A three-helix minibinder on a sensory transduction regulator, mutation by mutation

The residue that stands out most on this site is a tryptophan on a strand of the target, a broad aromatic surface with polar and charged neighbors close by. The target is a putative sensory transduction regulator from Haloactinopolyspora alba, and the sequence used may be one domain of it. The binder is a 94-residue minibinder built from three helices. Every structure and every outcome below was computed, not measured, so real binding experiments could disagree.

Target sequence: MDADYTVEGGDVYGRWEQGIFQFSDLGERDAEPVLQVHGTWELVLPEDAYPQAALFCNEWNAVNAWPKAYAQIEEVEHVVGIFGETTVDLTAAPTAEQVELVVSQGIGTALLLFDAAAEAFPDARAIE
Starting binder sequence: SKIYTLEELKSFRRIFEVLREIYKRILERFPLSEEDRKKLKKLIDDLEDRIKRVKEAIENGDFESISEEIREFEKHLVKSMKGLSFGSKYYFHH

That tryptophan is W16 of the target. In the starting model, the binder's helix 1 ran across it, with I15 and V18 both against the ring. Further along the same helix, I22, Y23 and I26 met a greasy patch made of the target's V12, F23, V99 and V103. Charged residues sat around the edges: binder R14 paired with target D4, R29 with D25, and K39 on helix 2 with E97. The loop after helix 1 put F30 into a pocket lined by D25, P33, V34, L35 and L90, while helix 3 and the binder's tail covered the target around V63 to W66 and S104 to G108. Each trial below was compared with the incumbent, meaning the best design up to that point.

Trial 1 was L19->Y, on helix 1, and it was favored by the calculation, so Y19 was carried forward. The old leucine only grazed the target's V103 and I107. The tyrosine packed against both and also against S104. On helix 3, L77 now touched S104, and S80 hydrogen-bonded to Q105 through both its backbone and its side chain. A likely reason is size: the larger aromatic side chain covers a surface the leucine hardly reached.

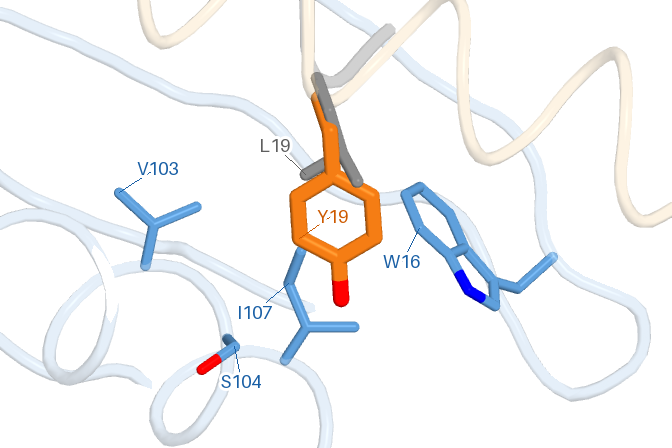
Close-up of L19->Y, with the old side chain in gray, the new one in orange and target residues W16, V103, S104 and I107 in blue. Here and below, any dashes link polar atoms that lie close in one sampled model; some don't hold up in repeat predictions, and the text doesn't count them.

Trial 2 was I26->K, also on helix 1. It was strongly disfavored by the calculation, and I26 stayed. The isoleucine had packed against the target's V99. The lysine variant gave no dependable placement on the target, so its new contacts can't be described. The probable problem is a positive charge put where the neighborhood is mostly hydrophobic.

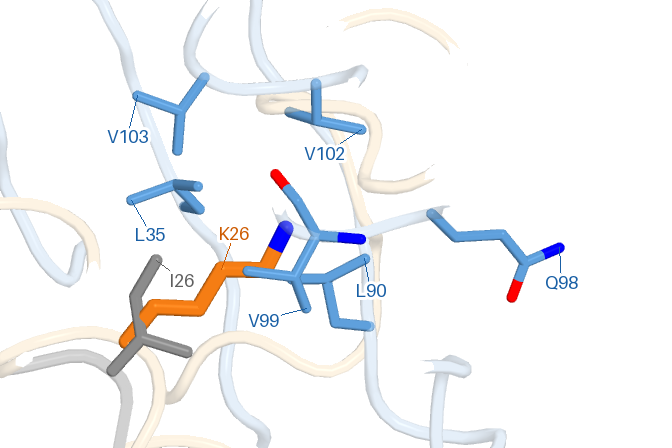
Close-up of I26->K, the variant laid onto the earlier design's pose, with target residues L35, L90, Q98, V99, V102 and V103.

In trial 3 the mutation was R29->K, near the end of helix 1. The calculation was neutral on it, and the incumbent kept its arginine. R29 had packed on the target's D25 and formed a salt bridge with it. K29 lost both and made only a slight contact with G10. Since losing the salt bridge changed so little, that pair probably contributes little to the predicted binding.

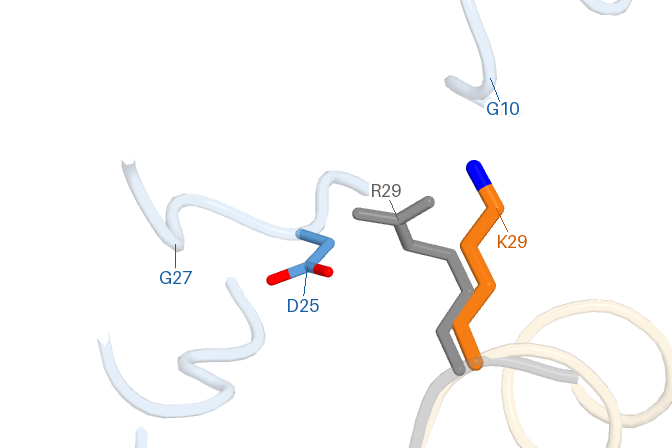
Close-up of R29->K, with target residues G10, D25 and G27.

Trial 4 joined two mutations, Y19->V + F86->Y, one on helix 1 and one in the tail after helix 3. The pair was disfavored by the calculation, and neither was kept. V19 held on to V103 but lost S104 and I107, while Y86 lost the packing F86 had made on A65 and found no steady partner. V18 swapped a contact with G14 for one with F23, and M81 let go of Q105. The smaller side chain at 19 may explain part of the result, but the two changes were never separated.

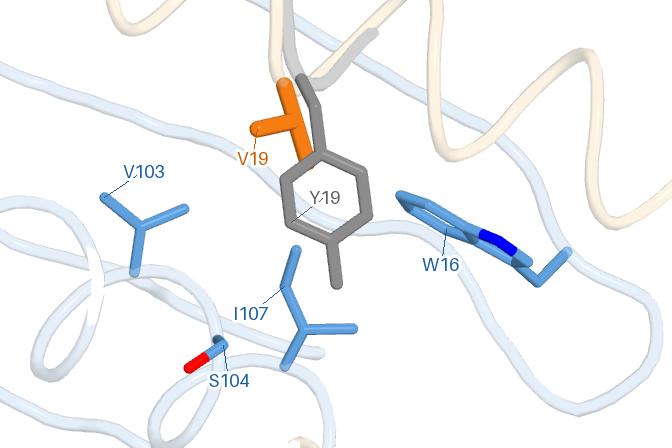
Close-up of Y19->V, with target residues W16, V103, S104 and I107.

Trial 5 was I22->V, in the middle of helix 1; it was favored by the calculation and became part of the incumbent. The valine touched the same three target residues as the isoleucine: V12, F23 and V103. Elsewhere, V18 gained F23, L84 gained a backbone-to-backbone hydrogen bond with W66, and F86 lost A65. Perhaps a slightly smaller hydrophobic residue simply fits better here, though the contacts at position 22 don't show why.

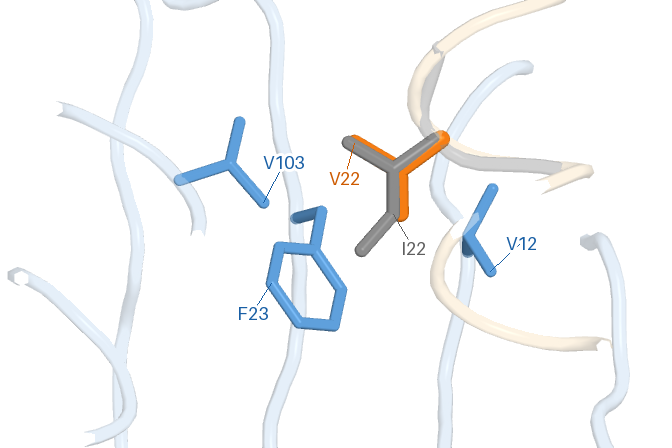
Close-up of I22->V, with target residues V12, F23 and V103.

Trial 6 tested V18->T, on the face of helix 1 that meets the tryptophan. The calculation found it about equal to the incumbent, so V18 remained. Threonine packed on the same G14, W16 and F23, and the side chain of R25 picked up a hydrogen bond to the backbone of G10. Valine and threonine are close in size, which fits the unchanged contacts and the flat result.

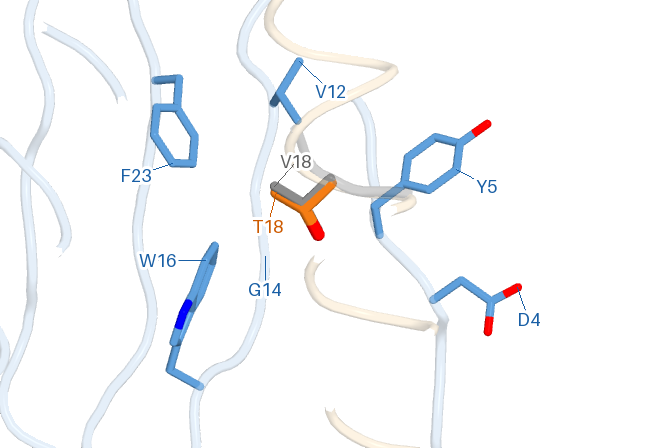
Close-up of V18->T, with target residues D4, Y5, V12, G14, W16 and F23.

Trial 7 made two mutations at once on helix 1, I15->E + Y23->F. Together they were favored by the calculation, and both were carried forward. E15 still packed on W16 and added a hydrogen bond to it. F23 of the binder kept all three of its predecessor's contacts, V99, E100 and V103. R25 also gained packing on G10 and a side-chain hydrogen bond to that residue's backbone. The new bond to W16 is a plausible contributor, but this trial alone can't divide the credit.

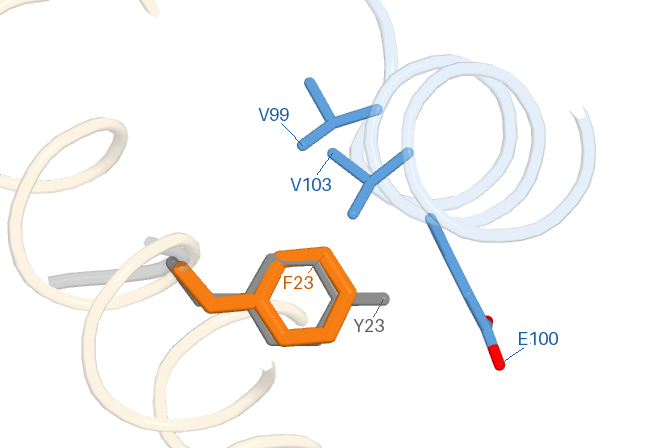
Close-up of Y23->F, with target residues V99, E100 and V103.

Trial 8 was P31->I, in the loop between helices 1 and 2. It was disfavored by the calculation, and P31 stayed. The proline had packed on the target's P33; the isoleucine lost that and only brushed A93 and P94. F86 did regain A65 and a backbone-to-backbone hydrogen bond with V63, but the prediction still fell. The lost packing on P33 is the simplest explanation.

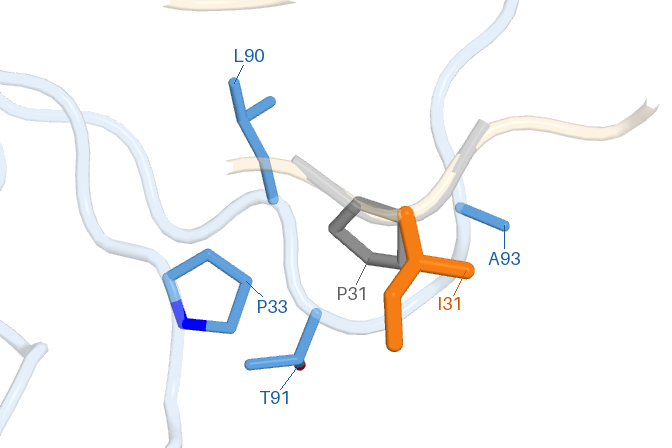
Close-up of P31->I, with target residues P33, L90, T91 and A93.

Next, in trial 9, came E17->K on helix 1. This was favored by the calculation, and K17 joined the incumbent. The glutamate had sat close to the target's D4, negative beside negative. The lysine packed on D4 and formed a salt bridge with it. R13 gave up its own salt bridge to D4, while the side chain of R14 gained a hydrogen bond to the backbone of R15. Replacing a repulsion with an attraction is the likely reason for the gain.

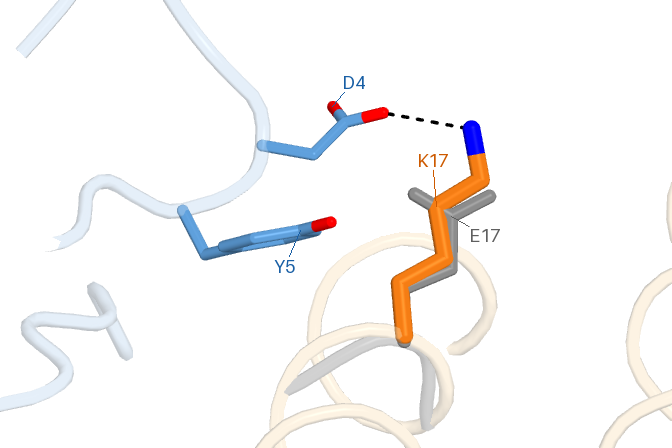
Close-up of E17->K, with target residues D4 and Y5.

Trial 10 was R25->V, on helix 1 beside the target's strands. It came out neutral in the calculation, and R25 was retained. The arginine had packed on V7 and V12, whereas the valine made only light contact with G10 and V12. K17 gained packing on Y5 as E21 lost its hydrogen bond to the same tyrosine. The arginine's extra reach seems to matter little to the prediction.

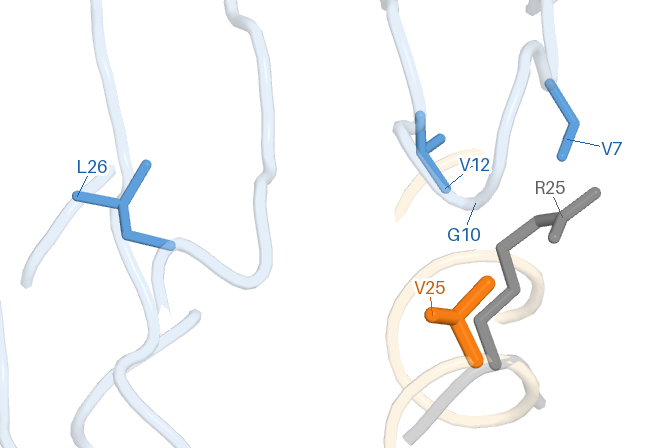
Close-up of R25->V, with target residues V7, G10, V12 and L26.

Trial 11 returned to position 18 with V18->Y, which was disfavored by the calculation; the valine stayed. On contacts alone that is surprising. Y18 kept G14 and W16, added packing on V12, Y13, F21 and I107, and its side chain formed hydrogen bonds to the backbone of V12, F21 and F23. The contacts therefore don't explain the result. The tyrosine's bulk may carry a cost they don't show, which would also fit the neutral result for the similarly sized threonine.

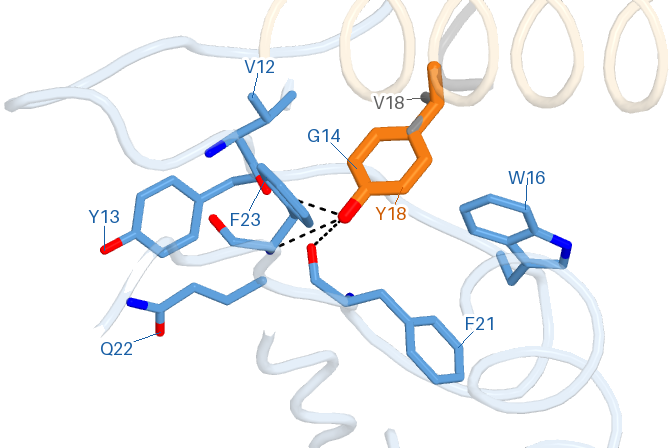
Close-up of V18->Y, with target residues V12, Y13, G14, W16, F21, Q22 and F23.

Trial 12 was E15->K, at the position facing W16. It was disfavored by the calculation, and E15 was kept. The lysine still packed on W16 but lost the hydrogen bond to it, forming a salt bridge with the target's E17 instead. S11 also gained a hydrogen bond to E17, but helix 3 loosened, with L77 losing both S104 and Q105. It appears that the new salt bridge did not make up for what was lost.

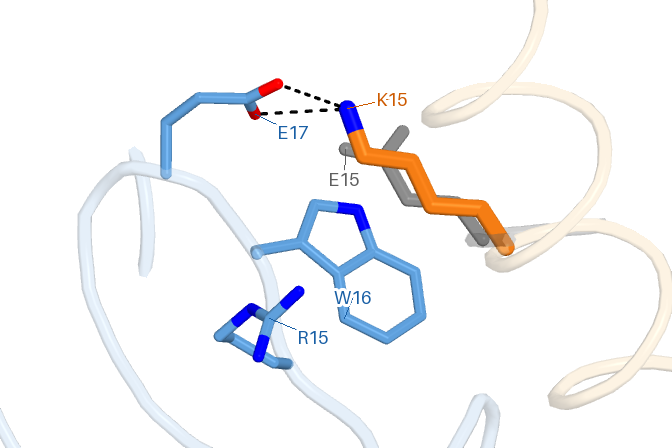
Close-up of E15->K, with target residues R15, W16 and E17.

Trial 13 moved to helix 3 with L77->M, disfavored by the calculation and not carried forward. L77 had packed on S104 and Q105, and M77 kept only S104. Nearby, Y19 lost S104, the side chain of S80 lost its hydrogen bond to Q105, and M81 lost T109. The two side chains are both hydrophobic and similar in size, so the result may reflect this wider loosening more than the chemistry of methionine.

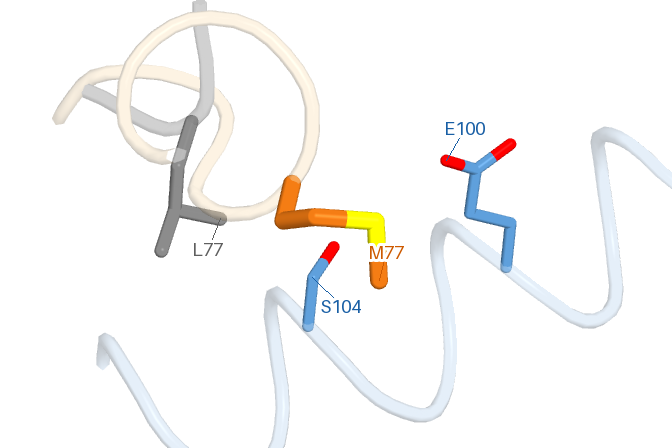
Close-up of L77->M, the old binder laid onto the new pose, with target residues E100 and S104.

Trial 14 was F23->Y on helix 1, which undid one half of trial 7. It was disfavored by the calculation, and F23 stayed. The tyrosine packed on the same V99, E100 and V103, and H76 gained a hydrogen bond to E100, while Y19, R25 and L77 each lost a contact. The added hydroxyl made no hydrogen bond to the target in the model, so it may be a polar group with nothing to gain there. This supports phenylalanine as a contributor to trial 7, but it leaves the share of I15->E open.

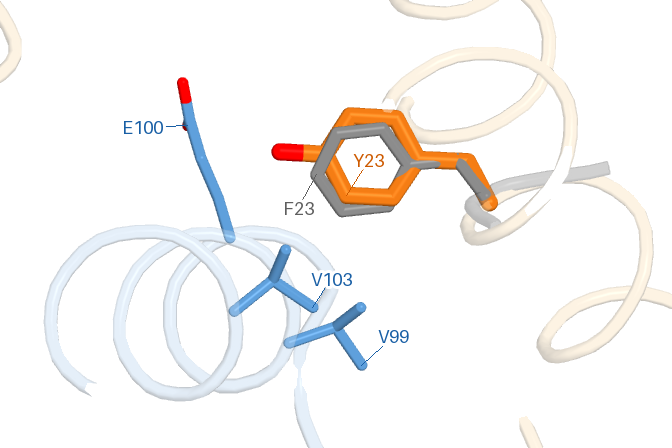
Close-up of F23->Y, with target residues V99, E100 and V103.

Trial 15 was F30->W, in the loop after helix 1. It was strongly disfavored by the calculation, and F30 stayed. W30 kept every contact of the phenylalanine (D25, P33, L35 and L90) and added V99. Some contacts were lost farther away, including the side-chain hydrogen bond from S80 to Q105. The larger ring system may be too big for this pocket, though its own contacts don't show a problem.

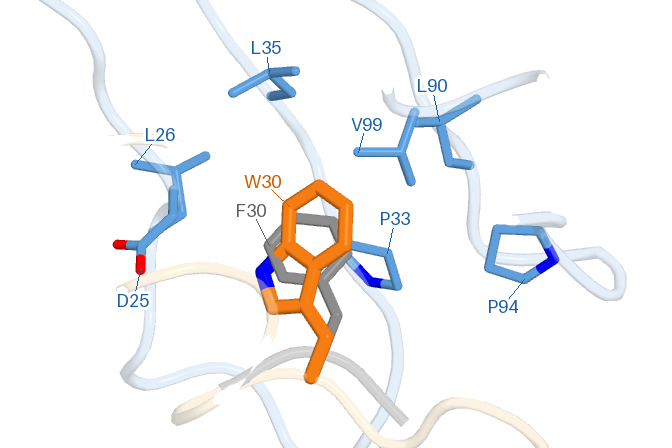
Close-up of F30->W, with target residues D25, L26, P33, L35, L90, P94 and V99.

Trial 16 was M81->A, on helix 3, and it too was strongly disfavored by the calculation, so M81 was kept. The alanine still reached G108 and T109 but lost Q105. L77 lost its packing on Q105 as well, and S80 lost its side-chain hydrogen bond there. The likely reason is size, since alanine leaves much less hydrophobic surface against this helix.

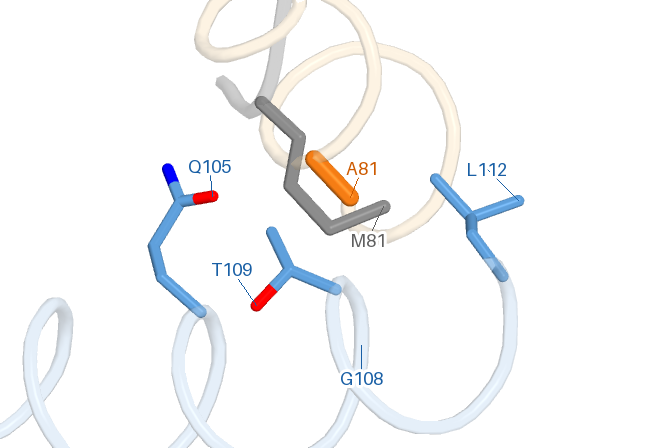
Close-up of M81->A, with target residues Q105, G108, T109 and L112.

The overall best was therefore the incumbent from trial 9, which carries I15->E, E17->K, L19->Y, I22->V and Y23->F. It was strongly favored by the calculation over the starting design, with a confidently modelled interface.

Final binder sequence: SKIYTLEELKSFRREFKVYREVFKRILERFPLSEEDRKKLKKLIDDLEDRIKRVKEAIENGDFESISEEIREFEKHLVKSMKGLSFGSKYYFHH

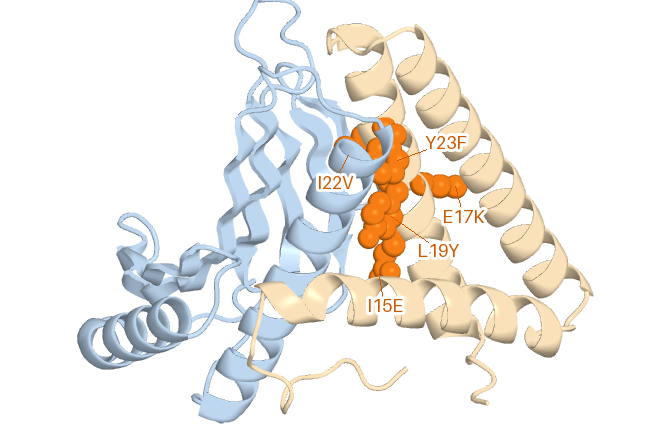
The whole final complex, with the target in pale blue, the binder in pale orange and the side chains that differ from the start as orange spheres.

What does this target want from a binder? The predictions favor a helix 1 that is hydrophobic in the middle and charged to match at its edge. Against V12, F23, V99 and V103 of the target, they favor valine at 22, phenylalanine at 23 and isoleucine at 26. A lysine at 26 is the clearest thing to avoid, and even a tyrosine hydroxyl at 23 was a drawback. Position 19 favors tyrosine over leucine, reaching V103, S104 and I107; valine looked worse there, but only alongside a second mutation.

Around W16, position 18 favors a small side chain, with valine and threonine about equal and tyrosine worse. Glutamate at 15 is favored over lysine, while its advantage over isoleucine was never isolated. Near D4, position 17 favors a positive charge over a negative one. Not every charge counts equally, though: exchanging R29 for lysine or R25 for valine hardly moved the prediction.

In the loop, phenylalanine at 30 and proline at 31 are favored, and a larger ring at 30 is to be avoided. On helix 3, leucine at 77 and methionine at 81 are favored over the alternatives tried, and trimming 81 to alanine was especially costly. Position 86 remains unsettled, because its only mutation was paired with another. The broader lesson is that counting contacts is not enough: tyrosine at 18 and tryptophan at 30 both touched more of the target, and the calculation disfavored both.